Engineer: Which surface of the target does this binder cover?

Analyst: The target is a copper-binding protein from Pseudomonadota. The binder, a helical miniprotein of 75 residues, lies across a largely hydrophobic helix near the target's N-terminus and a patch of strands and loops bearing methionines, glycines and a glutamate.

Engineer: Here is the target sequence: MKHLVLRTAAAAAFALFLQPVIAMDHSSHTAAPAKAASQPLSEGTVRRLDRAAGSITISHGPIENLGMGAMTMTFTFKKGVVPASVKDGDKLSFRAEEKGGQYSVVRVEAVK

And here is the starting binder: SEYERYFRIFYRLLREAKRPGVREFIEIFARLVRAYQAYVARPSGEARAEVDAILDNAIAMAQYYFPDETRGANL

This is the structural model for those sequences.
Amino acid sequence: MKHLVLRTAAAAAFALFLQPVIAMDHSSHTAAPAKAASQPLSEGTVRRLDRAAGSITISHGPIENLGMGAMTMTFTFKKGVVPASVKDGDKLSFRAEEKGGQYSVVRVEAVK
Amino acid sequence: SEYERYFRIFYRLLREAKRPGVREFIEIFARLVRAYQAYVARPSGEARAEVDAILDNAIAMAQYYFPDETRGANL
């Protein structure tokens, strides 16, 4: 509860801080480019899976194709990418991609 | 605008330090700004959830790559 309120206040503070931002270029998106296909998968543990929102929070080890260290992040995914058998607490092998600050899971291989 | 200047200064300092995570932080911050502007223009639960998710990632990234700076900024 209080964490949700704090996060809302933080978003509002960012908003107030950024309000003088120039008018948006509303035509800015964005085919997702395919990155190199044959990279090793990354490993992690599912912290929260929200299939309705298409988001998955993973506590992951290093993600080499992105040059990222171990951390906990929330990724988006398209329908069909995360197998129906995956649930909170599961270990995953997955491929992540990044585009303009958006992090996505594009392939999952279940790890028992 | 004044905070575009703040962003440019912050970006330059971080890049000059050659610290890990600088590019990723700049990218996610820019995405946060765009998502917030979209939410303001067209409020919805979905747009709000987008802002919140990006903010969570930005905070996690800042805490991981810039722990001293994050602590000083009370994030």

How is each mutant judged?

Analyst: All structures and binding changes here are computed predictions, with nothing measured at the bench. Each mutant is compared with the parent, meaning the best binder so far.

Engineer: What is the net effect on binding of Val51→Ile, in the binder's third helix?

Analyst: A large predicted loss, so the parent stays. Val51 has no consistent contact with the target, yet with isoleucine the binder cannot be placed reliably. The extra bulk might disturb the binder's own packing, but the contacts don't explain the result.

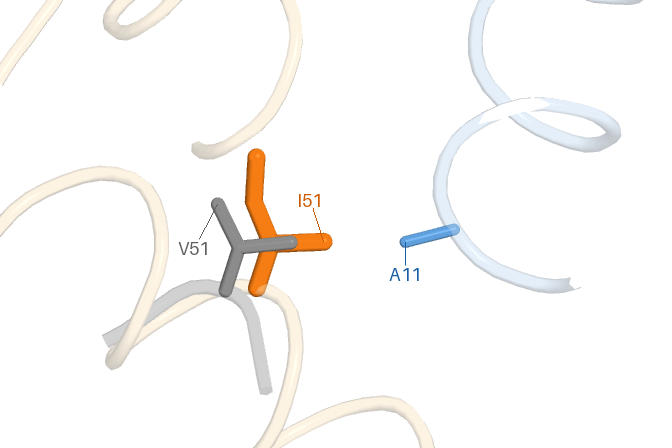
Val51→Ile near target Ala11, with the mutant overlaid on the parent's pose; the old side chain is gray, the new one orange and target residues blue. In every panel, a dashed line is a polar contact in that particular model; the text goes by what most predictions agree on, which may be fewer bonds.

Engineer: If the parent acquires Glu27→Arg, in the second helix, which way does binding move?

Analyst: Sharply upward in the prediction, and this mutant becomes the parent. Glu27 rests against target Gly100 with its negative charge close to target Glu98. Arginine forms a salt bridge with that glutamate, probably turning repulsion into attraction. The binder also repositions: its Glu4 and Arg8 now meet target Phe14, and its Tyr11 meets target Val21. Some contacts go, including the salt bridge from binder Asp56 to target Arg7.

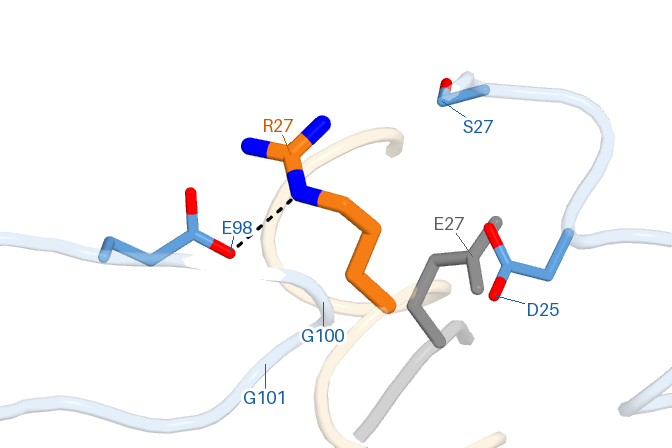
Glu27→Arg near target Asp25, Glu98 and Gly100, with the old binder overlaid on the new pose.

Engineer: If Tyr64→Glu, in the third helix, is the only difference, does binding stay the same?

Analyst: No, it is predicted to fall steeply. Tyr64 lies against target Gly69 and Met71, while the glutamate mutant has no dependable placement. A negative charge is probably costly to bury beside a methionine and loop backbone.

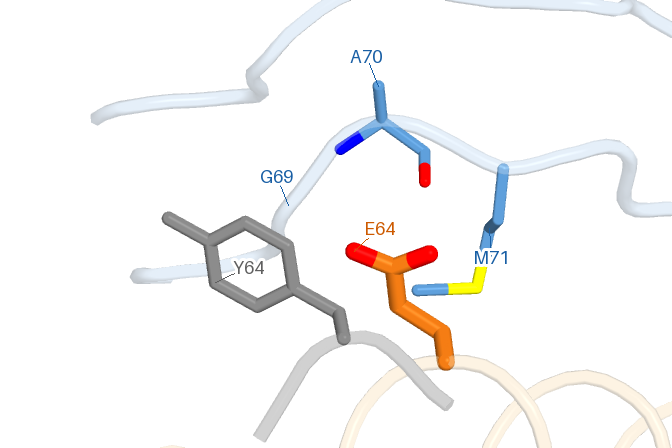
Tyr64→Glu beside target Gly69, Ala70 and Met71.

Engineer: What is the net effect of Arg27→Thr?

Analyst: A large loss in modelled binding. Threonine touches target Gly100, but it is short and neutral, and the salt bridge to target Glu98 disappears. The binder shifts, and its first helix loses contacts with target Phe14, Leu18 and Val21. Merely avoiding a negative charge here appears insufficient.

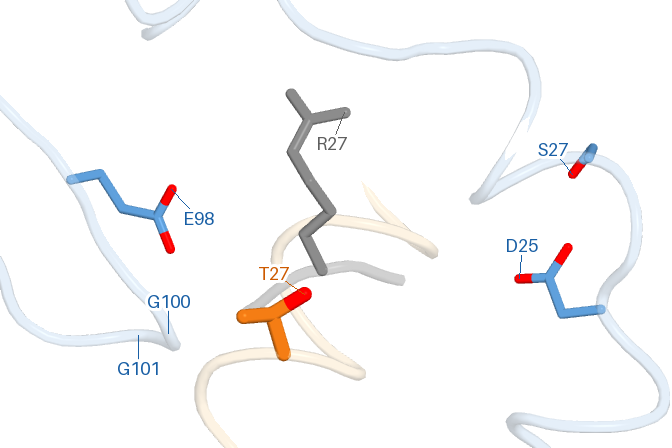
Arg27→Thr with target Asp25, Glu98 and Gly100.

Engineer: Suppose the parent takes on Glu24→Pro, in the second helix. Where does binding go?

Analyst: Upward, by prediction, and the edit is carried forward. Glu24 has no lasting target contact, and proline only grazes target Tyr103. Elsewhere, binder Arg27 now packs against target Glu98, and binder Met61 against target Met73. Proline restricts the backbone and often suits the start of a helix, so it may help by steadying this segment.

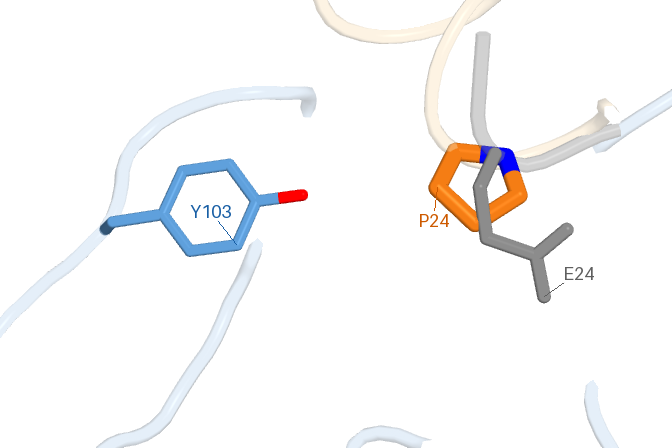
Glu24→Pro near target Tyr103.

Engineer: With Arg27→Gln as the sole change, does binding hold?

Analyst: No, it is expected to decrease. Arginine lies against target His29 and pairs with target Glu98, whereas glutamine only brushes that glutamate and its surroundings. Binder Arg31 also loses its hydrogen bonds to target Gly100 and Gln102. A fairly long polar side chain seems no substitute for the charged one.

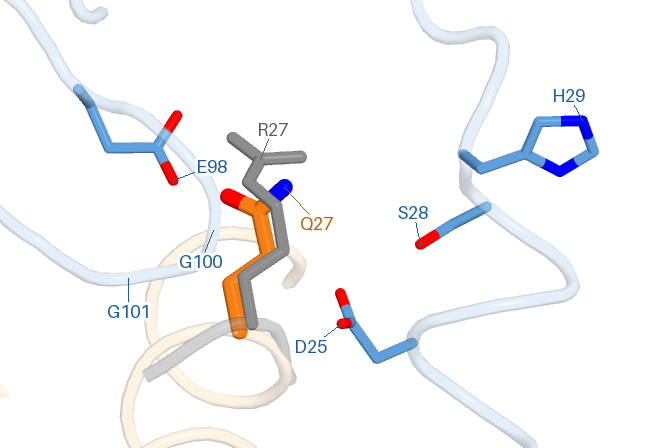
Arg27→Gln among target Asp25, His29, Glu98 and Gly100.

Engineer: What does Pro24→Asp do to binding overall?

Analyst: It gives a predicted loss, so proline stays. The light touch on target Tyr103 goes, and aspartate finds no steady partner. Binder Arg27 loses its packing against target Glu98, and binder Arg31 and Tyr64 lose hydrogen bonds to the target's backbone. Both acidic residues trail proline here, which could reflect their charge or their freer backbones.

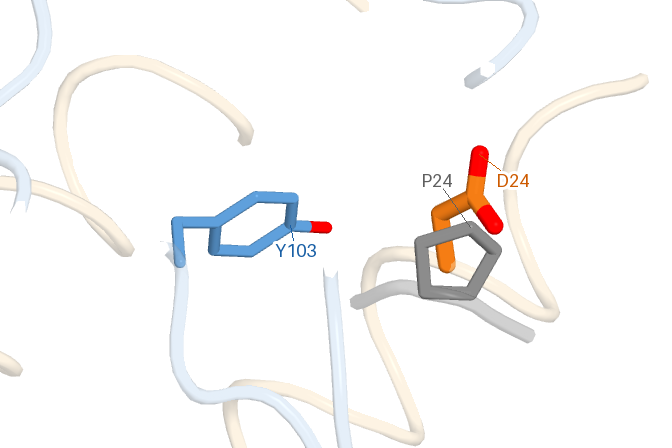
Pro24→Asp near target Tyr103.

Engineer: If the parent acquires Tyr64→Phe, in which direction does binding move?

Analyst: Probably nowhere; the prediction is about level, and the parent keeps tyrosine. Phenylalanine gives up the hydrogen bond to the backbone of target Gly69 but still rests against that residue and target Met71. The hydroxyl appears dispensable.

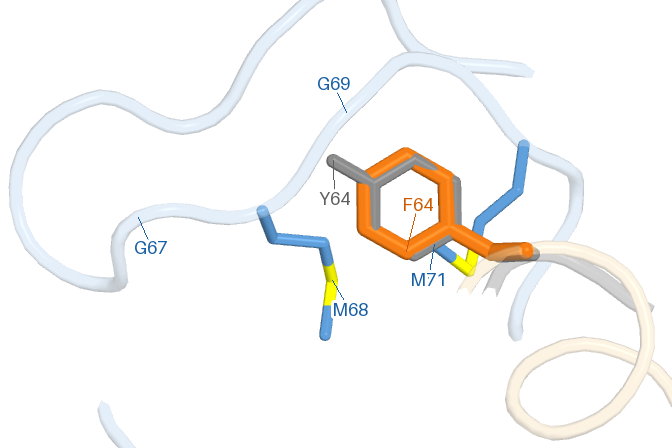
Tyr64→Phe beside target Met68, Gly69 and Met71.

Engineer: If Arg27→Glu is the only difference from the parent, is binding unchanged?

Analyst: No, computed binding drops a long way. This reversal replaces the salt bridge with a like charge beside target Glu98. The binder shifts, and although its Ile28 reaches target Tyr103, contacts with target Phe14, Leu18 and Met24 are lost. That supports charge pairing as the reason arginine suits this position.

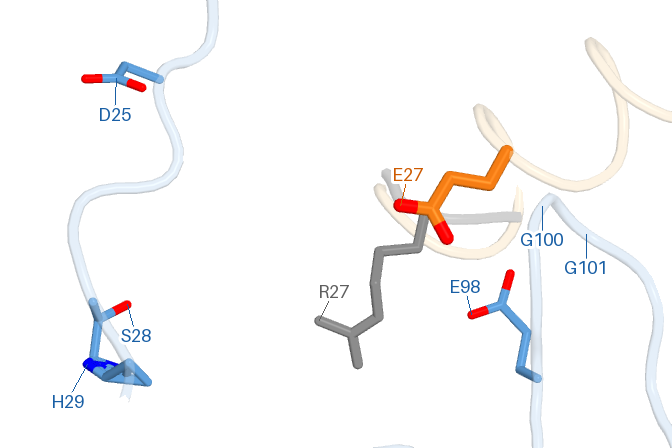
Arg27→Glu among target Asp25, His29, Glu98 and Gly100.

Engineer: What is the net result of Asn57→Gln, in the third helix?

Analyst: A large predicted loss. Asn57 sits against target Met73 and hydrogen bonds to the backbone of target Thr74; with glutamine, no trustworthy complex emerges. The amide is the same but sits one carbon farther out, so reach probably matters. A strand's backbone has little freedom to adjust to a longer partner.

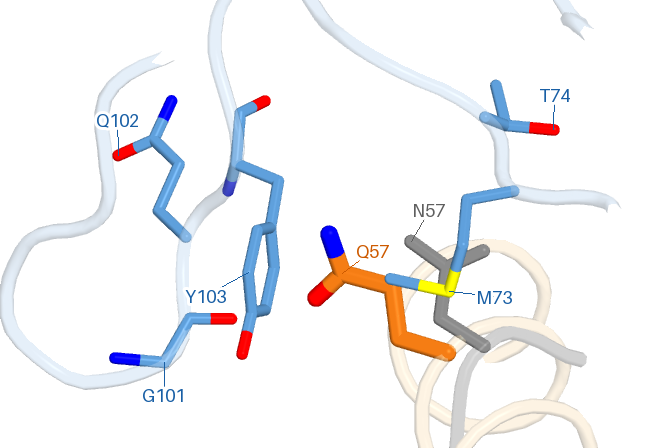
Asn57→Gln near target Met73, Thr74 and Tyr103, with the mutant overlaid on the parent's pose.

Engineer: Which way does binding go with Leu14→Phe, in the first helix?

Analyst: It is expected to stay roughly flat, and the edit is not kept. Leucine just reaches target Met24, while the larger ring lies against target Pro20, Val21 and Met24. Binder Ile26 meanwhile loses contact with target Asp25. The changes may offset each other, or the added packing may simply contribute little.

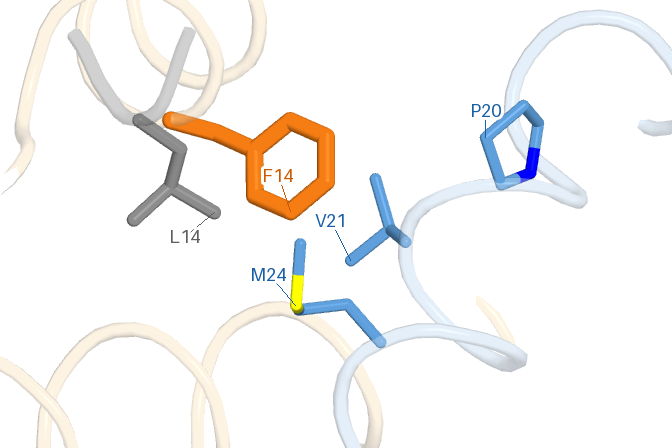
Leu14→Phe beside target Pro20, Val21 and Met24.

Engineer: Does binding remain the same with only Arg31→Thr, in the second helix?

Analyst: No, the prediction is far weaker. Threonine keeps the hydrogen bond to the backbone of target Gly100 and the contact with target Gly101, but loses both packing and hydrogen bonding with target Gln102. Binder Arg27 and Tyr64 also give up some contact. Arginine's length probably lets it engage more of this turn, and its charge may help too.

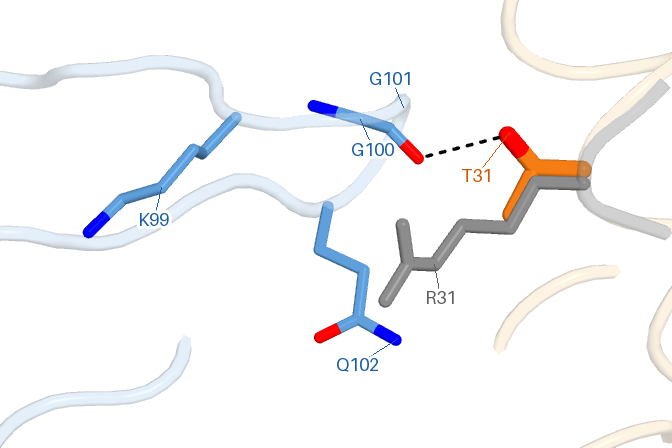
Arg31→Thr against target Lys99, Gly100, Gly101 and Gln102.

Engineer: What is the net effect when the parent takes Asn57→His?

Analyst: A large loss in computed binding. Asparagine's hold on target Met73 and Thr74 gives way to a complex too uncertain to interpret. Histidine can form hydrogen bonds, but its ring is bulkier and points them differently. Together with glutamine, it suggests that this site needs asparagine's particular size and shape.

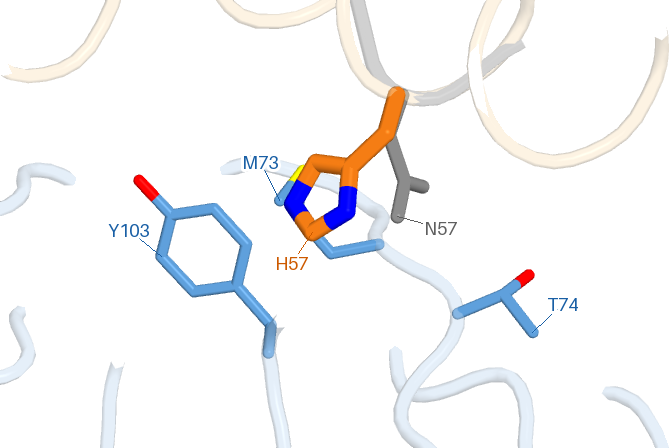
Asn57→His near target Met73, Thr74 and Tyr103, with the mutant overlaid on the parent's pose.

Engineer: Suppose the third helix acquires Ala53→Ile. Which way does binding move?

Analyst: Upward in the prediction, making this the new parent. Alanine makes no regular target contact, whereas isoleucine reaches target Thr74, plausibly extending the packing along the strand that binder Asn57 holds. Binder Ile28 also meets target Tyr103. The gain comes even though binder Tyr11 leaves target Phe17 and binder Tyr64 loses its hydrogen bond to target Gly69.

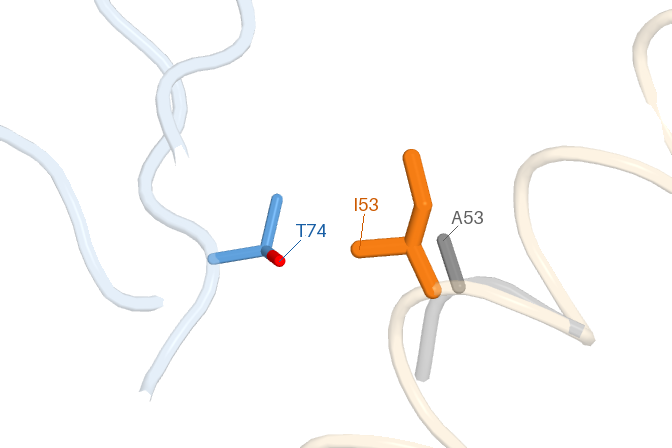
Ala53→Ile beside target Thr74.

Engineer: If Ala30→His, in the second helix, is the only change, does binding stay put?

Analyst: Yes, it is predicted to be about the same, and alanine remains. Ala30 rests against target Asp25, while histidine has no stable target contact. The binder shifts, its Phe29 and Val33 leave target Val21, and Val33 also leaves target Ile22. The contacts don't explain why this costs so little.

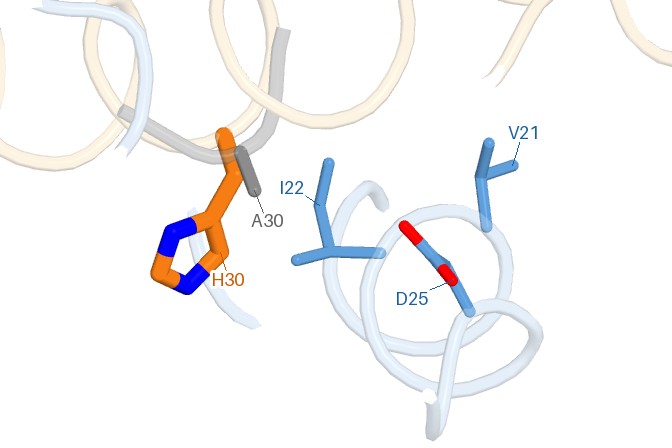
Ala30→His near target Val21, Ile22 and Asp25.

Engineer: What is the overall effect of Ala60→Thr, in the third helix?

Analyst: Essentially none in the prediction, so the parent stands. Alanine skims target Met71 and Thr72. Threonine makes fuller contact with that methionine, and binder Tyr11 regains target Phe17. Any benefit may be balanced by threonine's poorer fit in a helix.

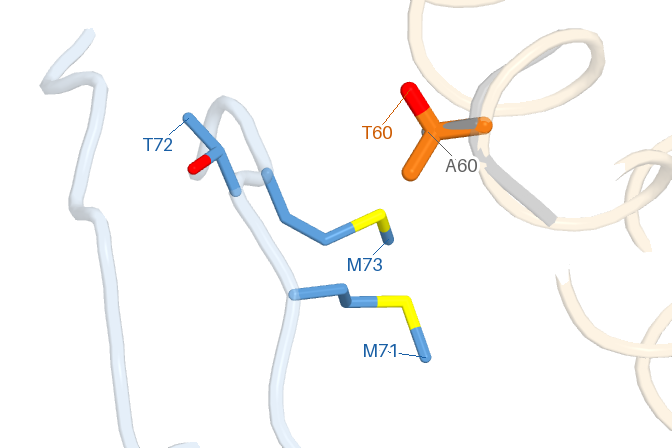
Ala60→Thr beside target Met71, Thr72 and Met73.

Engineer: If the parent picks up Tyr64→Asn, where does binding head?

Analyst: Modelled binding stays about level, and tyrosine is retained. Asparagine keeps the contact with target Met71 and trades packing against target Gly69 for a hydrogen bond to the backbone of target Ala70. Binder Arg23 loses touch with target Ser28. A ring seems unnecessary here, which points to charge as glutamate's likely problem.

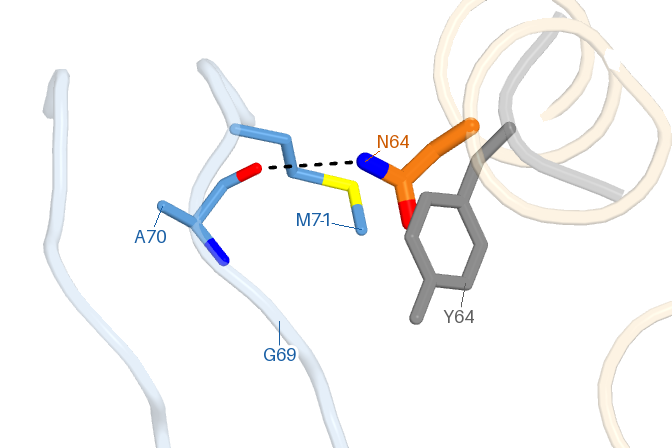
Tyr64→Asn beside target Gly69, Ala70 and Met71.

Engineer: With Met61→Glu alone, in the third helix, does binding remain the same?

Analyst: No, it is expected to fall sharply. Methionine nestles against target Met73 and Tyr103. Glutamate still touches the tyrosine and hydrogen bonds to it, but loses the target methionine. The binder shifts, shedding contacts with target Leu18, Met24 and Ser28. The new bond probably cannot repay the cost of putting a charge in a hydrophobic patch.

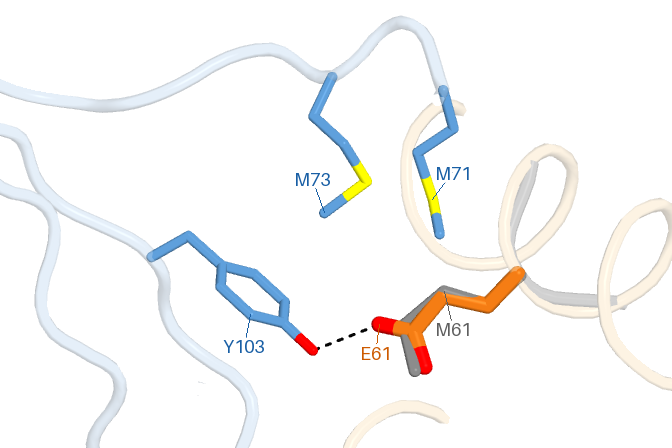
Met61→Glu near target Met71, Met73 and Tyr103, with the old binder overlaid on the new pose.

Engineer: Which design is best overall?

Analyst: The one carrying Glu24→Pro/Glu27→Arg/Ala53→Ile. It is predicted to bind far better than the start, and its interface is modelled with confidence.

Its sequence is: SEYERYFRIFYRLLREAKRPGVRPFIRIFARLVRAYQAYVARPSGEARAEVDIILDNAIAMAQYYFPDETRGANL

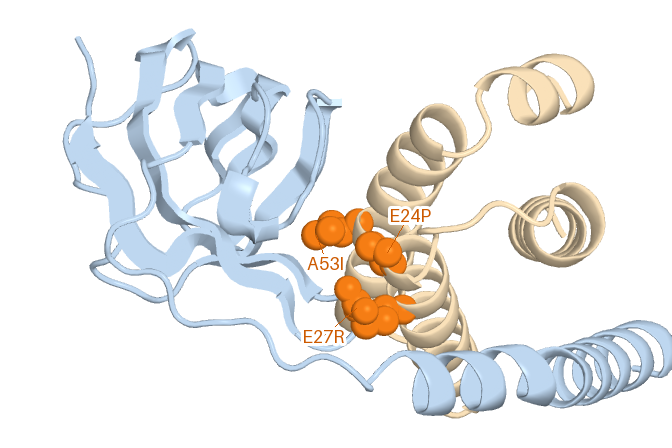
The whole final complex, with the target pale blue, the binder pale orange and the side chains from Glu24→Pro/Glu27→Arg/Ala53→Ile as orange spheres.

Engineer: So what does this target want from a binder?

Analyst: The predictions favor long, positive side chains at binder positions 27 and 31, with Arg27 pairing with target Glu98 and Arg31 lying along target Gly101 and Gln102. On the third helix, they favor the short amide of Asn57 at the backbone of target Thr74, hydrophobic Met61 against target Met73 and Tyr103, and Ile53 reaching target Thr74. Proline is preferred at binder position 24, probably for its effect on the backbone.

The target's hydrophobic helix is covered by binder residues including Phe7, Tyr11, Phe29 and Val33, though no mutant tests those directly. Binder position 64 accepts tyrosine, phenylalanine or asparagine, and the larger side chains at 14, 30 and 60 bring no predicted gain.

In the binder, the predictions argue against acidic residues at 24, 27, 61 and 64, shorter neutral ones at 27 and 31, glutamine or histidine at 57, and isoleucine at 51. They favor matching charge and reach to each patch of the target over simply adding contact.